Biochemist: The target is glutamyl-tRNA amidotransferase from Coprothermobacter.

Target sequence: MSLKEKLQEDLKNAMKAKDSVKLEVVRSVVTGIKNLEVQKMGEADDNDVLQVIKQEVKKRREAIEMYQKAGRTDLLEQEKAELSVLESYLPPLMSDEEIRQVVKSYIDKLQPKSMKDRGKIMGSLMQELKGKADGNTVGSILDEELEKFFGGG

Starting minibinder: MTEEELIADFASTIAKIDEVAAKAPPGKPHSEKNLLEIAELAIEFLRKNKNPTARYIVVRLAQQFFYESPTEPAERAEALVVAEAKKQ

Predicted starting complex, target first:
């Protein structure tokens, strides 16, 4: 079963169960998929659907941030509930420890000579870890491990 | 526009929309006048602000009130807001 088919099935089930949070989330994703399919003039594959879901996640995270900055914390609970449903469709993100092991492996493999090599390593890491880890987290862990590598740790 | 100006405009717009929406008694439909006023507030925000997230939130908030009173005036109000949102 494709991710698109699962979302379409979940839309029907959320309607029957009157699960308003899940219904709103899945409807938003299905609409985004339809828009993407029009633009590409073809069917969305699982990678396309994951990108739509990630765009919807970003919208909810930014909305939470804007409501917080605007002092409207009363509006956060709906956004957080929708965010949780969206995240349930994504592959689990790698833990910090899992990311660290990949980072260590790349440092050992590439044997950097100085911090000037950071960008090259980061590019290679993000090529492998795209969709599995947050880029800021990968960058922070890379900086920590490079400090250990060059500092004799 | 600075982030502080964006946040101030966003907060002001939401508060004004809430104030207009509160004129309807609980469980009663929003009047045509109030629906159009909500639409005008949303449109004013959209014309001043290009931040995609802020625009998305304001449109979604206004749409909630249009859907609470699904009448021909609400359909017109929503159409005005959606048309402005598409202009980017």
């Amino acid at each position: 079963m494709s991710l698109k088919e699962k979302l379409q099935e979940d839309l029907k089930n959320a309607m029957k169960a009157k699960d308003s949070v899940k219904l709103e989330v899945v409807r938003s994703v299905v609409t985004g998929i339809k828009n993407l399919e029009v633009q590409k003039m073809g069917e969305a594959d699982d990678n396309d659907v994951l990108q739509v879901i990630k765009q919807e996640v970003k919208k909810r995270r930014e909305a939470i941030e804007m409501y917080q900055k605007a002092g409207r914390t009363d509006l956060l609970e709906q956004e957080k509930a929708e965010l949780s449903v969206l995240e349930s469709y994504l592959p689990p993100l790698m833990s910090d420890e899992e990311i660290r092991q990949v980072v260590k492996s790349y440092i050992d493999k590439l044997q950097p000579k100085s911090m000037k090599d950071r960008g090259k390593i980061m590019g290679s890491l993000m090529q492998e870890l795209k969709g599995k880890a947050d880029g800021n987290t990968v960058g922070s862990i890379l900086d920590e491990e490079l400090e250990k590598f060059f500092g004799g740790g | 526009m600075t982030e502080e100006e964006l946040i101030a405009d966003f907060a002001s717009t939401i508060a004004k929309i809430d104030e207009v929406a509160a004129k309807a008694p609980p469980g009663k439909p929003h009047s045509e006048k109030n629906l159009l006023e909500i639409a005008e507030l949303a449109i004013e925000f959209l014309r001043k602000n290009k931040n995609p997230t802020a625009r998305y939130i304001v449109v979604r908030l206004a749409q909630q009130f249009f859907y609470e009173s699904p009448t021909e005036p609400a359909e017109r109000a929503e159409a005005l807001v959606v048309a402005e949102a598409k202009k980017q």

Structural biologist: All structures and shifts in binding discussed here are computed predictions, with no experimental confirmation.

Biochemist: What does I7E+R60W do? Binder Ile7 rests against target Met66, Lys69 and Ala70. Binder Arg60 forms salt bridges with target Glu79 and Glu82, close to the target's own Arg60.

Structural biologist: Predicted binding is far weaker, so the starting design remains the parent. No reliable bound arrangement emerges. Putting charge into a nonpolar contact and removing the salt bridges could both contribute.

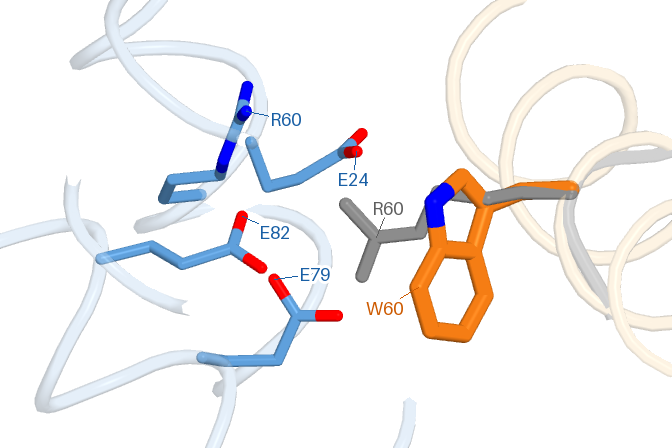
R60W overlaid on the parent's pose near target Glu24, Arg60, Glu79 and Glu82, with the old side chain gray, the new one orange and target residues blue. Each close-up shows one of several predicted models, with close polar atoms joined by dashes; only those that persist from model to model count as bonds in the text.

Biochemist: And I14L+R60K? Binder Ile14 touches target Tyr67 and Arg72, while binder Arg60 pairs with those glutamates.

Structural biologist: This variant is expected to be a stronger binder and becomes the parent. Both new residues keep the same partners, though binder Ala11 loses target Ala70. The fit may improve, but the contacts don't show how, or through which substitution.

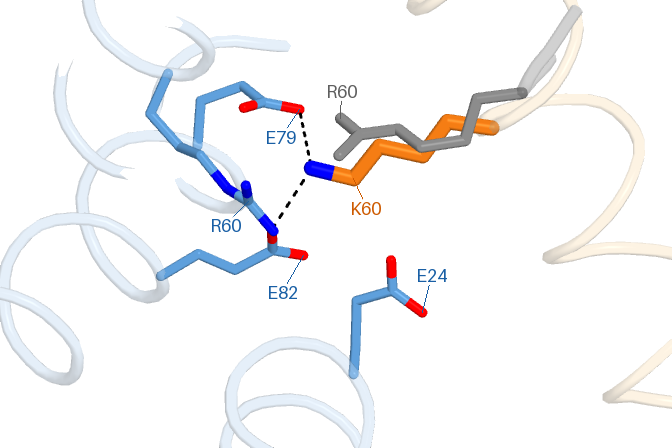
R60K beside target Glu24, Arg60, Glu79 and Glu82.

Biochemist: What about D18I+K60L? Binder Asp18 forms a salt bridge with target Arg72, as Lys60 does with the glutamates.

Structural biologist: The pair is expected to hurt greatly, and the parent stays. The variant cannot be placed with confidence, plausibly because nonpolar side chains cannot replace the charge pairing at either site.

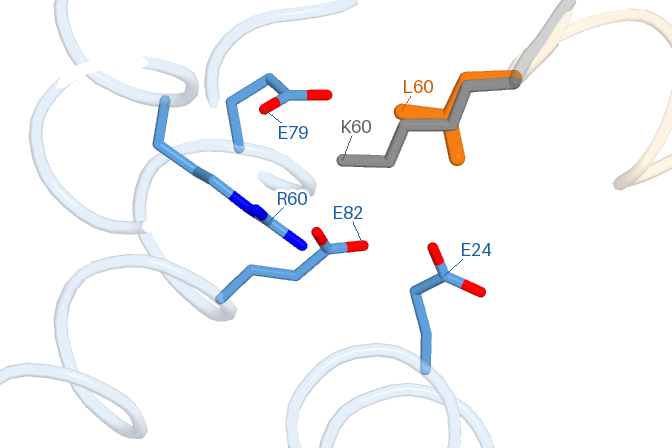
K60L overlaid on the parent's pose, with target Glu24, Arg60, Glu79 and Glu82.

Biochemist: How does D18E+Q64Y fare? Binder Asp18 pairs with target Arg72, and binder Gln64 has no consistent partner.

Structural biologist: Predicted binding is about the same, so neither is kept. Glu18 preserves the salt bridge and Tyr64 finds no lasting contact, while binder Leu14 loses target Arg72. Either acid seems to serve at position 18.

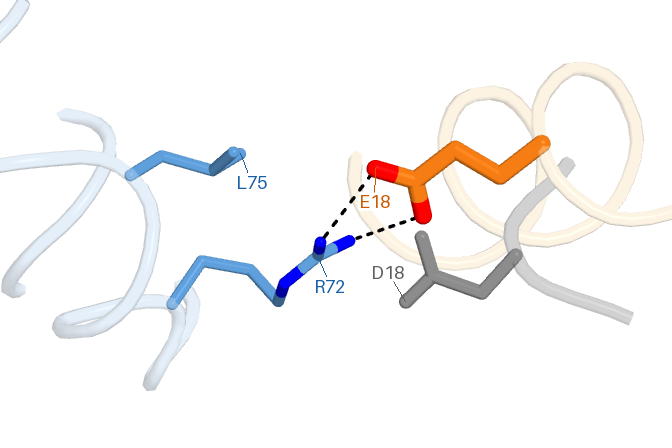
D18E with target Arg72 and Leu75.

Biochemist: And F10Q+K60N? Binder Phe10 lies against target Met66, Tyr67 and Ala70, and Lys60 bridges the glutamates.

Structural biologist: A much weaker binder is expected, and the parent stands. There is no dependable pose to inspect. Glutamine probably suits the nonpolar patch poorly, and asparagine lacks lysine's charge and reach, but their effects can't be separated.

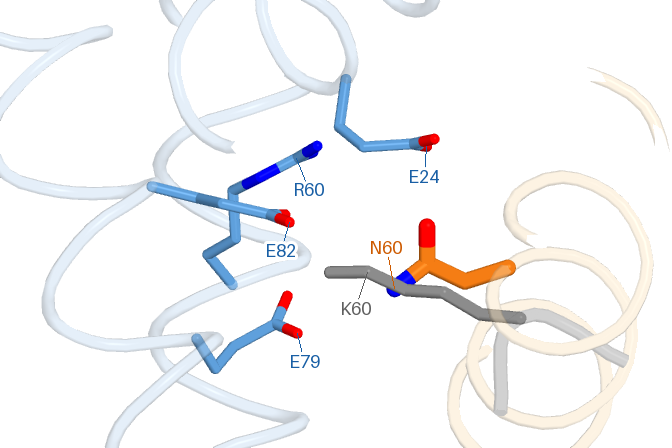
K60N near target Glu24, Arg60, Glu79 and Glu82.

Biochemist: What happens with I57M+L61R, in the binder's third helix? Ile57 contacts target Ala63, Met66 and Tyr67, while Leu61 only grazes that tyrosine.

Structural biologist: Predicted binding is stronger, making this the parent. Met57 keeps the same partners, and Arg61 reaches target Leu75 despite the nearby positive charge of target Arg72. Binder Ala54 gains target Met66, while Leu14 loses target Arg72. The added packing may outweigh the repulsion.

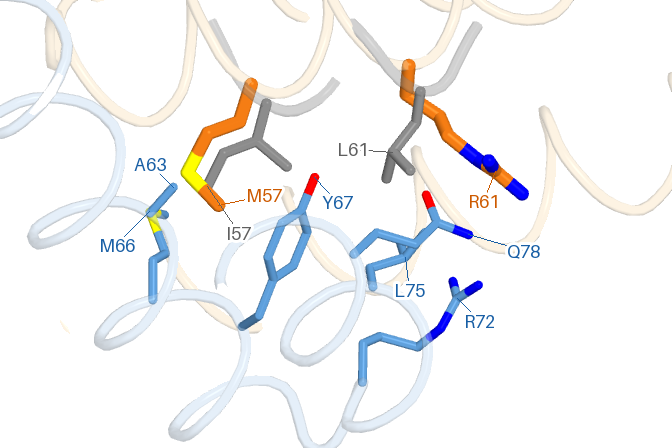
I57M+L61R with target Ala63, Met66, Tyr67, Arg72, Leu75 and Gln78.

Biochemist: What about Y56R+M57V? Binder Tyr56 leans on target Lys59 and hydrogen-bonds to target Arg60. Met57 covers target Ala63, Met66 and Tyr67.

Structural biologist: Little change in binding is predicted, so the parent stays. Arg56 retains Lys59 and forms a salt bridge with target Glu62. Val57 loses target Met66, as do binder Leu6 and Ala54. The new charge pair might offset the lost packing.

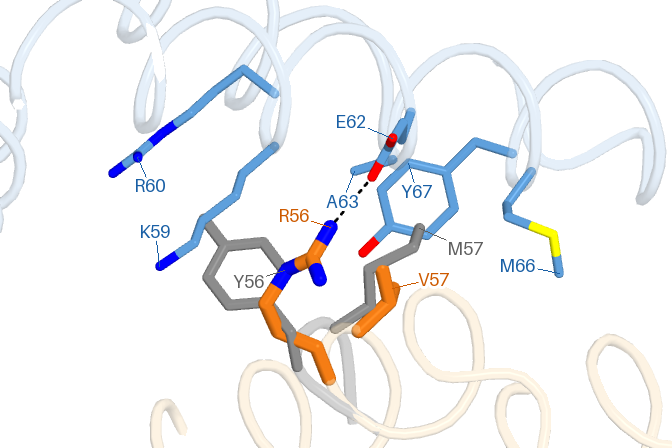
Y56R+M57V with target Lys59, Arg60, Glu62, Ala63, Met66 and Tyr67.

Biochemist: And I7Y alone? Ile7, in the binder's first helix, meets target Met66, Lys69 and Ala70.

Structural biologist: That substitution is expected to hurt and is dropped. Tyr7 keeps Met66 and Lys69, even hydrogen-bonding to the lysine, but loses Ala70. Target Met66 also trades binder Leu6 for Thr53. The larger ring probably fits this spot less well.

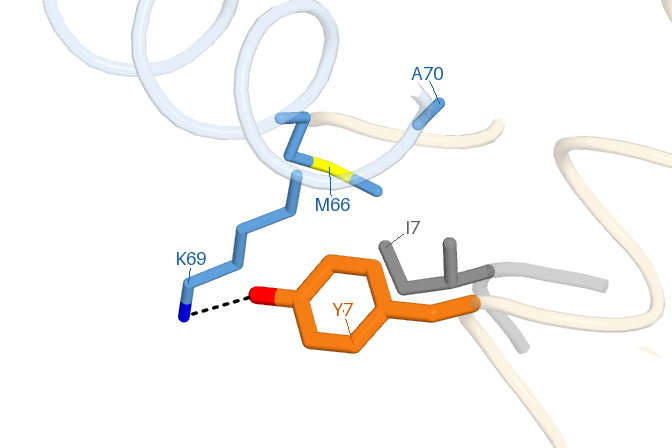
I7Y beside target Met66, Lys69 and Ala70.

Biochemist: How about R47K+M57I? Binder Arg47, in the second helix, has no stable target contact, and Met57 sits on target Ala63, Met66 and Tyr67.

Structural biologist: Predicted binding is essentially unchanged, and the parent is retained. Lys47 remains unengaged and Ile57 keeps methionine's partners, with mixed gains and losses nearby. Isoleucine thus seems adequate, hinting that the earlier gain owed more to L61R, though no variant isolates that substitution.

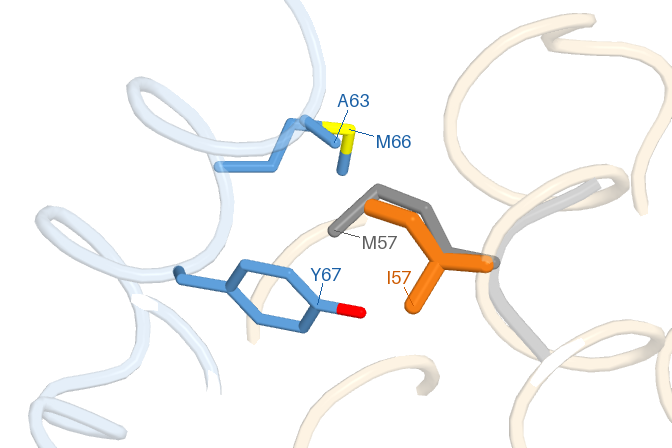
M57I against target Ala63, Met66 and Tyr67.

Biochemist: What does K60Q+R61K do? In this parent, Lys60 touches target Glu24 besides bridging Glu79 and Glu82, and Arg61 rests on target Leu75.

Structural biologist: Binding is predicted to be far weaker, so both are rejected. Gln60 holds no steady contact, and Lys61 loses Leu75 while staying near target Arg72. Binder Leu6 and Ala54 lose target Met66 too. Attractions apparently disappear while a repulsion remains.

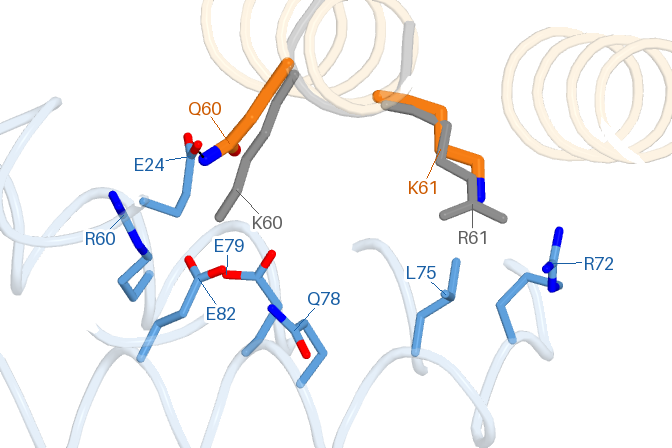
K60Q+R61K with target Glu24, Arg60, Arg72, Leu75, Gln78, Glu79 and Glu82.

Biochemist: And R61Y by itself, replacing the binder arginine that lies on target Leu75, near Arg72?

Structural biologist: This is expected to be a weaker binder, so Arg61 stays. Tyr61 still meets Leu75 and removes the like-charge pairing, so the contacts don't explain the loss.

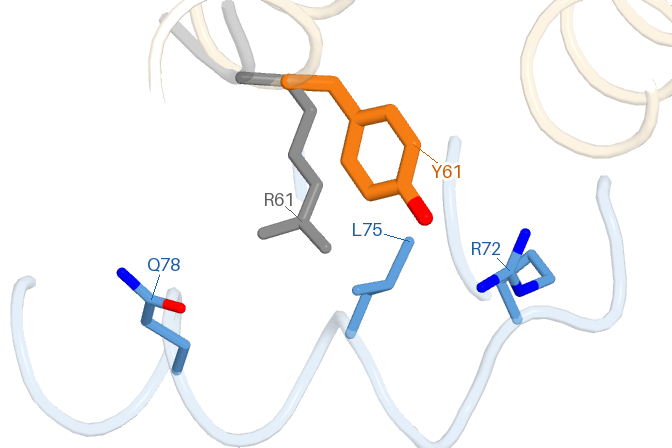
R61Y near target Arg72, Leu75 and Gln78.

Biochemist: What about A54I+Y67F? Binder Ala54 touches target Met66, and the binder's own Tyr67 touches target Arg27.

Structural biologist: The pair is expected to make little difference and isn't carried forward. Ile54 keeps Met66, but binder Leu6 and Ile7 lose it, and Phe67 has no regular partner. Extra bulk at position 54 may simply displace other packing.

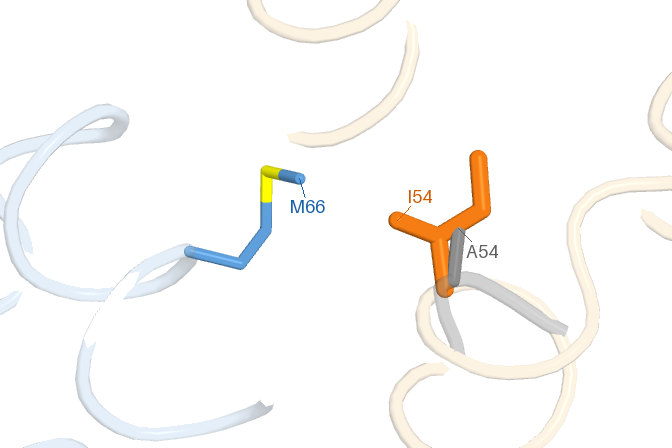
A54I beside target Met66.

Biochemist: How does L14M+K60Q fare? Binder Leu14 contacts target Tyr67, and Lys60 engages target Glu24, Glu79 and Glu82.

Structural biologist: Weaker binding is predicted, leaving the parent in place. Met14 only brushes target Tyr67, Arg72 and Leu75, and Gln60 scarcely reaches Glu79. Binder Leu6 and Ala54 again lose target Met66. The missing salt bridges are a likely cause, though looser packing may contribute.

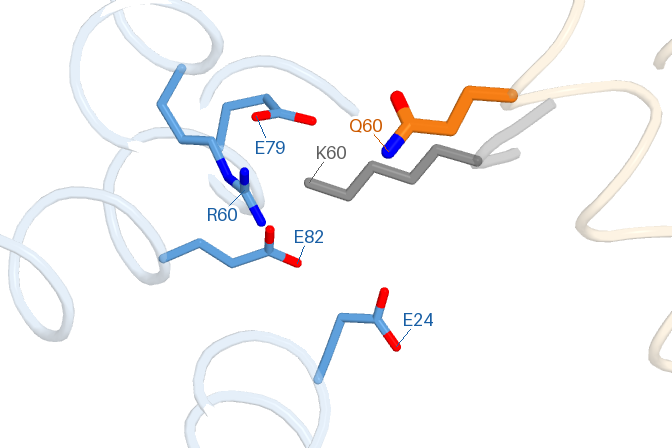
K60Q with target Glu24, Arg60, Glu79 and Glu82.

Biochemist: And F10L? The binder's Phe10 ring spans target Met66, Tyr67 and Ala70.

Structural biologist: It is expected to help, and this variant becomes the parent. Leu10 keeps only Met66, but binder Ala11 gains target Ala70, and Thr53 gains target Ala63 and Met66, although Ala54 loses Met66. A smaller side chain may let its neighbors settle closer.

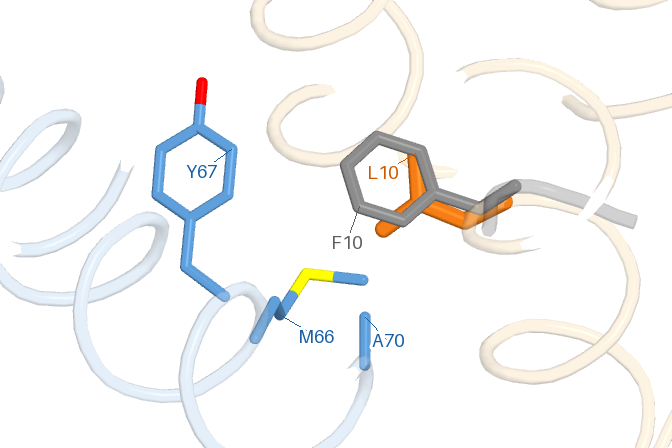
F10L against target Met66, Tyr67 and Ala70.

Biochemist: What about Y56W+Q64N? Binder Tyr56 now touches target Lys59, Ala63 and Glu79, hydrogen-bonding to the glutamate. Binder Gln64 hydrogen-bonds to target Gln78.

Structural biologist: Predicted binding is similar, so the parent stays. Trp56 lies against target Lys59, Arg60 and Glu79, Asn64 hardly reaches Gln78, and binder Ala54 regains target Met66. Packing may compensate for the lost hydrogen bonds.

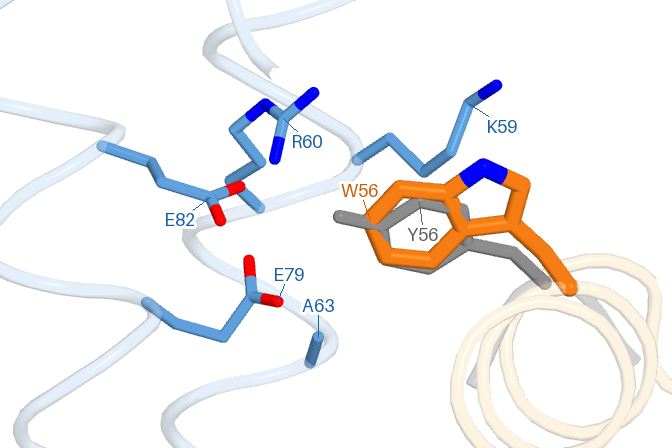
Y56W with target Lys59, Arg60, Ala63, Glu79 and Glu82.

Biochemist: Which design comes out best overall?

Structural biologist: The one carrying F10L+I14L+I57M+R60K+L61R. Its predicted binding is far stronger than the starting design's, and its interface is modelled with confidence.

Final sequence: MTEEELIADLASTLAKIDEVAAKAPPGKPHSEKNLLEIAELAIEFLRKNKNPTARYMVVKRAQQFFYESPTEPAERAEALVVAEAKKQ

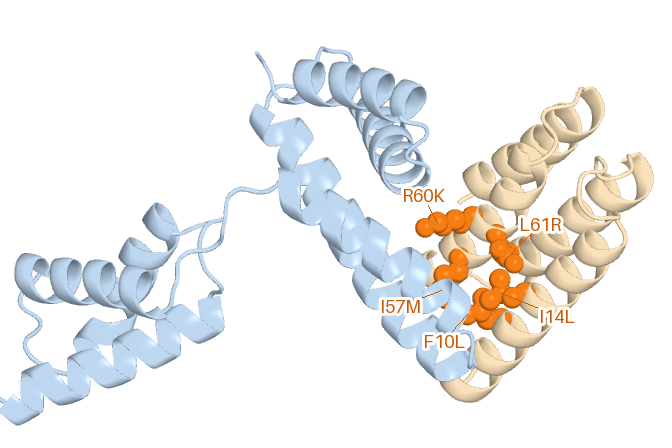
The whole final complex, with the target pale blue, the binder pale orange and side chains that differ from the start as orange spheres.

Biochemist: So what does this target want from a binder?

Structural biologist: The predictions favor medium-sized nonpolar side chains over target Ala63, Met66, Tyr67 and Ala70. The binder supplies Ile7, Leu10, Leu14 and methionine or isoleucine at 57, supported by Leu6, Ala11 and Thr53. Tyrosine at 7 and phenylalanine at 10 do less well.

Around that patch, they favor complementary charges: binder Glu3 opposite target Lys69, an acid at 18 opposite target Arg72, and a positive residue at 60, lysine in the best design, opposite target Glu79 and Glu82. Arginine is preferred to tyrosine at binder position 61, against target Leu75, while 56 and 64 appear tolerant. Above all, they argue against neutralizing binder position 60. Every variant that does so has weaker predicted binding, although each also carries a second substitution.